The target was a bacterial protein containing a DUF3795 domain. Its site combined an aromatic patch of tryptophan, phenylalanine and histidine with a neighboring, largely nonpolar surface, bordered by polar and charged residues.

Target sequence: MTKMLSMCGLDCAACPAFIAHQTNDEALREKTAAEWSQQFHVEFKPADINCVGCLTVQGAHIGHCSECEIRKCGLPRKVNNCALCSDYPCQTISNFLANVPPAQANLDGVRRARQN

Starting binder sequence: QSIAELMREAMRTEDFEEISRRFSARFKRLLSLKDSARARRLRRESRFLFFAWQQIKAEASSERALQ

Backbone model:
Amino acid sequence: MTKMLSMCGLDCAACPAFIAHQTNDEALREKTAAEWSQQFHVEFKPADINCVGCLTVQGAHIGHCSECEIRKCGLPRKVNNCALCSDYPCQTISNFLANVPPAQANLDGVRRARQN
Amino acid sequence: QSIAELMREAMRTEDFEEISRRFSARFKRLLSLKDSARARRLRRESRFLFFAWQQIKAEASSERALQ
Repeated sequence: MTKMLSMCGLDCAACPAFIAHQTNDEALREKTAAEWSQQFHVEFKPADINCVGCLTVQGAHIGHCSECEIRKCGLPRKVNNCALCSDYPCQTISNFLANVPPAQANLDGVRRARQN
Repeated sequence: QSIAELMREAMRTEDFEEISRRFSARFKRLLSLKDSARARRLRRESRFLFFAWQQIKAEASSERALQ
């Protein structure tokens, strides 16, 4: 499977909101809404479980996308992820990656490929 | 226990459901804080990292289904 990296290095292809929206899978929406409601202690409805991916401006997104400082920084700069930004690694992305090793590994791979 | 330690433990043990329960409990405690600019910031940061964790957990589950 090909990874679909978000601005911060997470894989949108693995996100149930992206998968449910792409495949119009209502059962997955229902399951995900119930799980996220329990896990986050706030109500999610199946209609909230839609996302076109972090880097796509138009379309449905989970609520986090409108609040995400990393996405809000990267979109105007027209980079496909922070590893492609001339300021990488800035303090903002560094703070996130310190807590999310798989995303760090993804962005390290992007940097290595770019330097070749 | 820090989020980075929870992430490293999850990667080692592959007990993603237990680690998810710990994230959830941690977030619930943050929801009980009195409203302030600091409390709102901590909740936003923790929610983001918890969403990140949910994506990592989902990816690990997919890889197992393919085996």

The binder, a 67-residue minibinder, began with its first helix against target Val100 and Pro102, its second along Gln39, Phe40 and His41, and its third spanning the site. All structures and binding effects described here were computed rather than measured.

## Round 1: Gln55

With glutamine 55 changed to valine, predicted binding rose. In the third helix, the glutamine had rested on target Cys15 and hydrogen-bonded to its backbone. Valine kept only the packing, while binder Ala58 gained contact with target Pro16. A compact nonpolar group apparently suited this spot, and Val55 entered the working design.

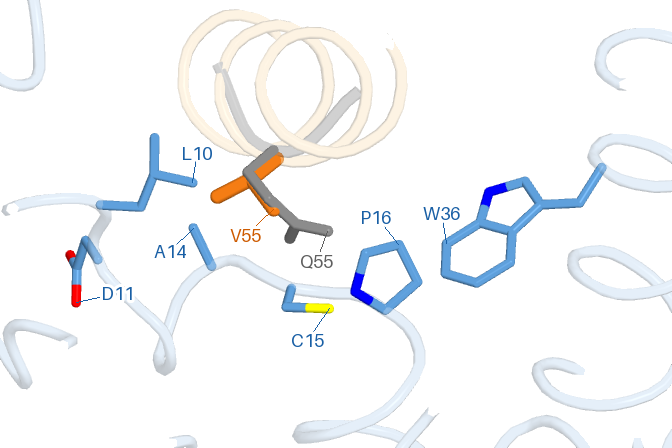
Glutamine 55 (gray) to valine (orange), with target residues including Ala14, Cys15 and Pro16 in blue. In every panel, a dashed line is a polar contact in that particular model; the text counts only contacts that most of the models share.

## Round 2: Gln54

Next to the working design, the glutamine 54 to isoleucine variant was predicted to bind about equally well. This third-helix position held on to target Phe40 but lost Trp36. Contacts gained elsewhere, including binder Met11 with target Pro101, may have compensated. Gln54 stayed.

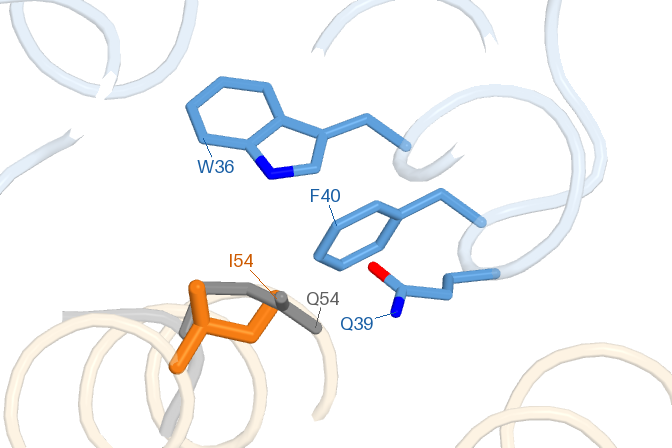
Glutamine 54 to isoleucine, beside target Trp36, Gln39 and Phe40.

## Round 3: Leu49

Taken on its own, leucine 49 to isoleucine appeared neutral for modelled binding. The third-helix side chain remained against target Asn99 and exchanged Phe96 for Val100, plausibly an even trade of nonpolar partners. Leucine was retained.

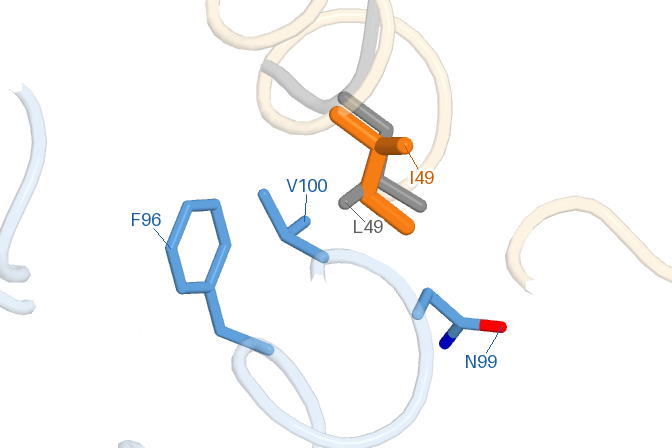
Leucine 49 to isoleucine, with target Phe96, Asn99 and Val100.

## Round 4: Glu59

The replacement of glutamate 59 with glutamine brought no clear predicted change. Near the end of the third helix, removing the charge ended both a salt bridge to target Lys3 and a close approach to negatively charged Asp11, while contact with Ala14 persisted. Lost attraction and relieved repulsion may have cancelled. Glu59 remained.

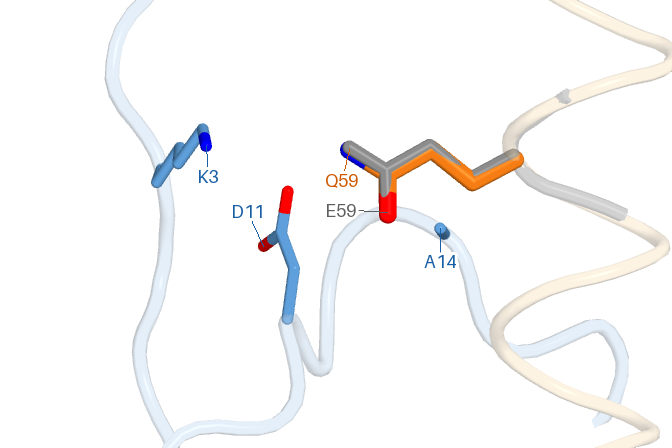
Glutamate 59 to glutamine, near target Lys3, Asp11 and Ala14.

## Round 5: Leu49

Given leucine 49 to valine, computed binding stayed about level. Like isoleucine, valine touched target Asn99 and Val100 and left Phe96; binder Phe48 also lost target Cys8 and Ile70. Position 49 seemed to tolerate several aliphatic shapes, and leucine stayed.

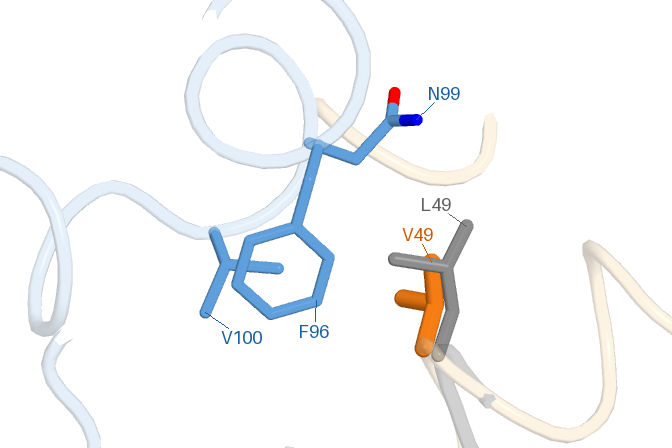
Leucine 49 to valine, with target Phe96, Asn99 and Val100.

## Round 6: Ser20

The serine 20 to tyrosine variant was predicted to bind worse than the working design. In the second helix, serine had only grazed target Gln39. Tyrosine packed against it and hydrogen-bonded to the backbone of Gln38 and Gln39, but binder Ser24 lost its backbone hydrogen bond to target His41. The bulky ring may have disturbed a more valuable arrangement next door, and it was dropped.

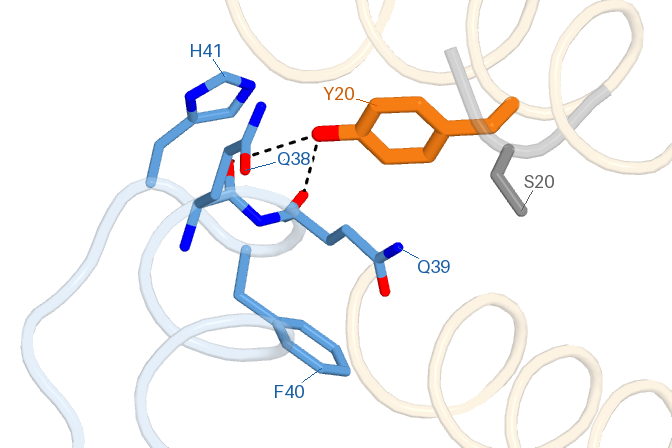
Serine 20 to tyrosine, alongside target Gln38, Gln39, Phe40 and His41.

## Round 7: Phe50

By itself, phenylalanine 50 to methionine appeared to favor modelled binding. Both residues lay against target Gln39 and Phe40 from the third helix, and binder Phe48 lost contact with target Cys68, so the contacts did not explain the gain. A flexible chain perhaps fitted more easily than a rigid ring. Met50 was carried forward.

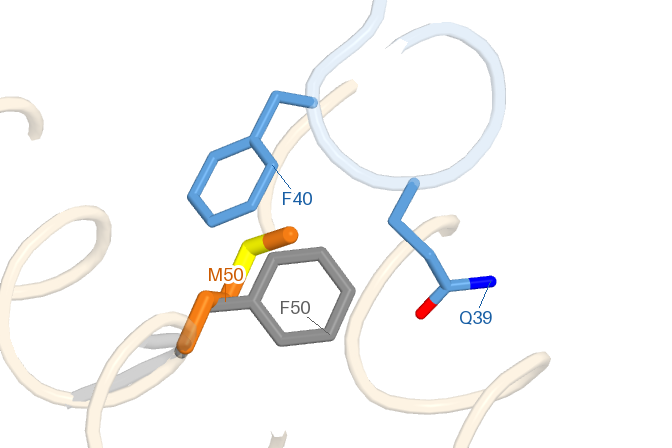
Phenylalanine 50 to methionine, beside target Gln39 and Phe40.

## Round 8: Phe23

Phenylalanine 23 to methionine was a predicted improvement on the working design. Neither residue at this second-helix position touched the target consistently, suggesting an indirect effect, possibly through how the binder's helices settled together. Contacts shifted elsewhere: among others, binder Met11 gained target Pro101 and binder Val55 gained target Ala14, while binder Met50 lost target Gln39. Met23 was kept.

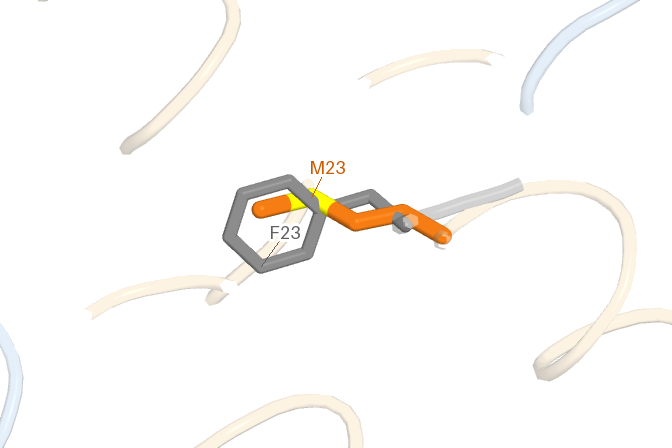
Phenylalanine 23 to methionine, with no target residue near enough to be drawn.

## Round 9: Ser24

With serine 24 changed to arginine, expected binding held roughly steady. This second-helix serine had hydrogen-bonded to target His41 and the backbone of Gln38 and Gln39. Arginine lay along those residues, bonded to Gln39 and preserved the bond from its own backbone to His41. Broader packing may have offset the lost hydrogen bonds. Ser24 stayed.

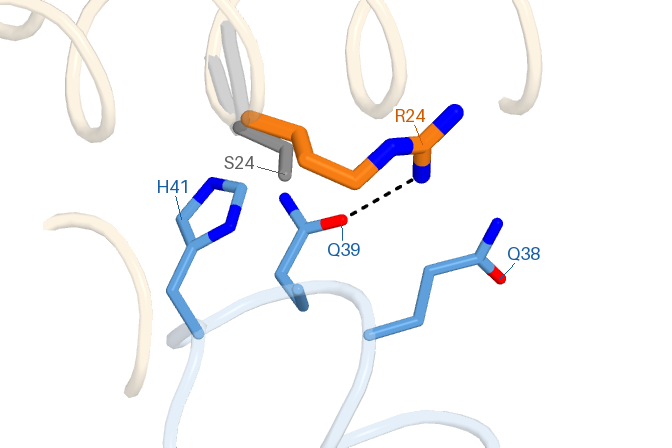
Serine 24 to arginine, with target Gln38, Gln39 and His41.

## Round 10: Ala4

Compared with the working design, the alanine 4 to glutamate variant was computed to bind about as well. Alanine, in the first helix, had scarcely reached target Asn99. Glutamate rested against it without forming a hydrogen bond, which perhaps limited its value. It was not adopted.

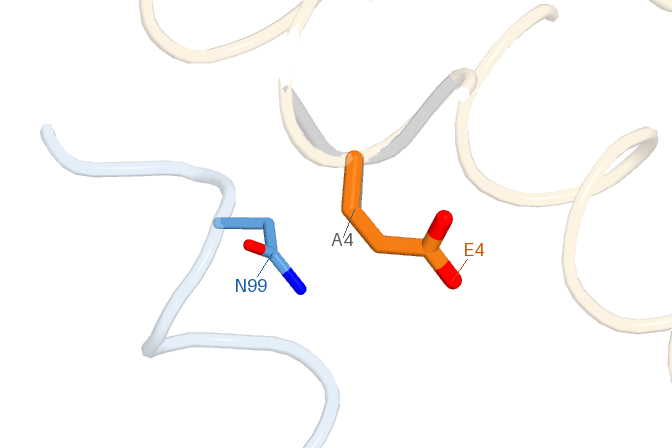
Alanine 4 to glutamate, near target Asn99.

## Round 11: Arg8

In isolation, arginine 8 to asparagine looked neutral for predicted binding. The shorter first-helix residue lost a hydrogen bond to target Asn99 and only brushed it and Ala98. Meanwhile, binder Ala52 met target Val100 and binder Gln54 hydrogen-bonded to target Gln39, possibly balancing the loss. Arg8 remained.

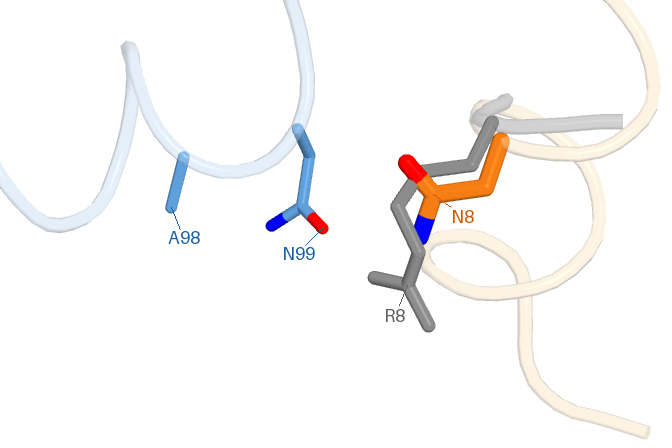
Arginine 8 to asparagine, beside target Ala98 and Asn99.

## Round 12: Met50

Methionine 50 to proline was a large predicted regression. Proline still touched target Phe40, but binder Arg47 lost that residue, binder Phe48 lost target Cys8, and first-helix contacts rearranged. Proline lacks the amide hydrogen needed for helical hydrogen bonding, so it probably distorted the third helix. Methionine stayed.

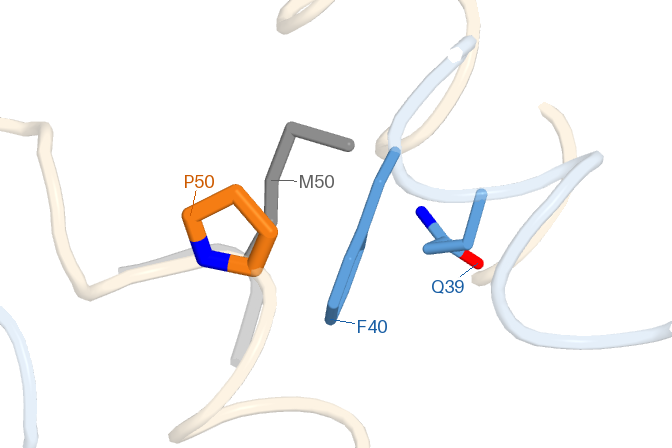
Methionine 50 to proline, with target Gln39 and Phe40.

## Round 13: Arg47

On changing arginine 47 to phenylalanine, modelled binding dropped. The third-helix arginine had leaned on target Phe40 and formed a salt bridge with Glu67. The ring kept Phe40 and added target Phe44 and His64, but the bridge vanished and binder Phe48 lost target Cys8. Extra aromatic contact apparently could not repay these losses, and Arg47 was retained.

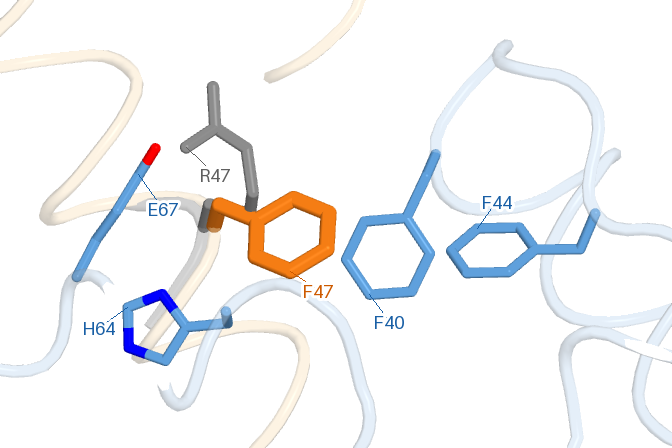
Arginine 47 to phenylalanine, among target Phe40, Phe44, His64 and Glu67.

## Round 14: Phe48, Ser61 and Ser62

A variant combining phenylalanine 48 to histidine, serine 61 to glutamate and serine 62 to arginine, all in the third helix, was predicted to bind better than the working design. His48 kept target Cys8, His64 and Phe96 but gave up Cys68 and Ile70. Neither serine had made lasting contact, whereas Glu61 grazed target Lys31, and Arg62 packed against target Ala14 and Ile19 and hydrogen-bonded to the Ala14 backbone.

Among other shifts, binder Arg44 reached target Glu69 and binder Glu59 lost its salt bridge to target Lys3. Extending the interface may have helped, but no replacement could be credited individually. All three were carried forward.

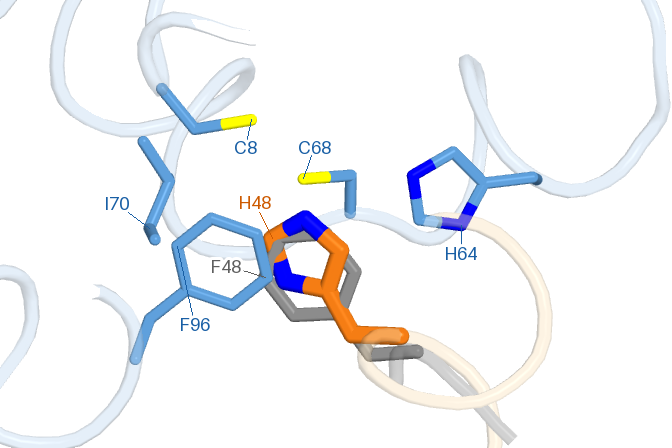
Phenylalanine 48 to histidine, with target Cys8, His64, Cys68, Ile70 and Phe96.

## Round 15: Phe27

Taken alone, phenylalanine 27 to tyrosine appeared neutral for computed binding. Either ring met target Phe40 from the second helix. The added hydroxyl found no hydrogen-bond partner on the target, and binder Gln54 lost contact with Phe40. Phe27 stayed.

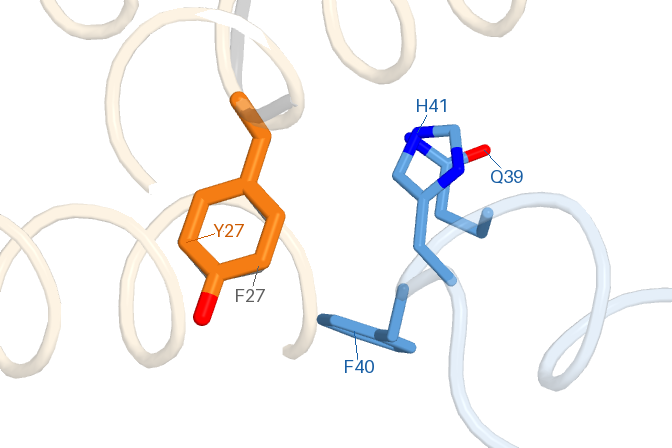
Phenylalanine 27 to tyrosine, beside target Gln39, Phe40 and His41.

## Round 16: Met50

Methionine 50 to leucine produced essentially no predicted change from the working design. Leucine sat against target Phe40 as methionine had, consistent with this position suiting a nonaromatic, hydrophobic residue that favors a helix. Met50 was retained.

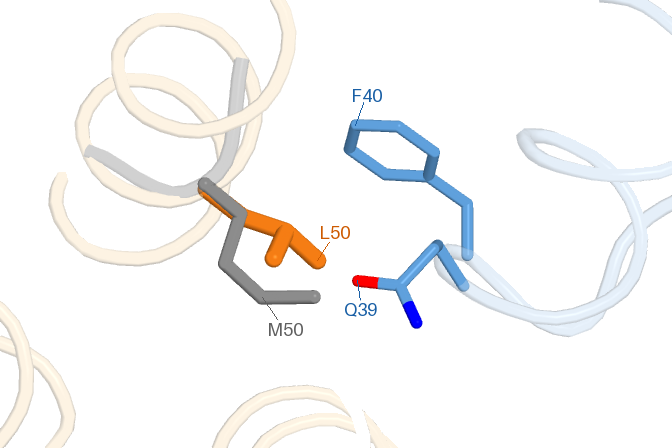
Methionine 50 to leucine, with target Gln39 and Phe40.

## What the predictions favored

The best design was the one from round 14, carrying Met23, His48, Met50, Val55, Glu61 and Arg62. It was predicted to bind far better than the start, with a confidently modelled interface.

Final binder sequence: QSIAELMREAMRTEDFEEISRRMSARFKRLLSLKDSARARRLRRESRHLMFAWQVIKAEAERERALQ

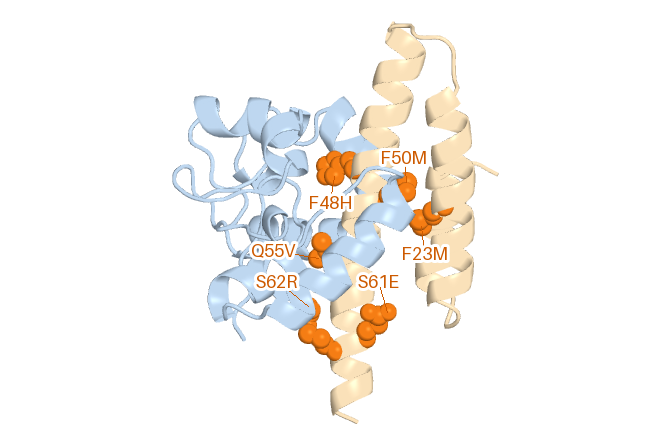
The whole final complex, with the target pale blue, the binder pale orange and side chains differing from the start as orange spheres.

The predictions favored an interface carried by an unbroken third helix. Binder Phe51 and Ala52, never varied, supplied nonpolar packing around target Leu10, Trp36 and Phe96. Nearby, the preferred residues were methionine or leucine at 50 against target Phe40, a compact valine at 55 against target Cys15, and arginine over phenylalanine at 47, although its salt bridge was absent from the final model. Leucine, isoleucine and valine all served at 49, while His48, Glu61 and Arg62 were supported only as a set.

In the second helix, the favored design had serine at 24 hydrogen-bonding along target Gln38 to His41, with arginine an acceptable alternative, an aromatic ring at 27, and methionine at 23 outside the contact surface. In the first, Met7 and Met11 covered target Asn99 to Pro102. The predictions argued against a bulky tyrosine at 20, against trading the charge at 47 for a ring, and most strongly against proline at 50.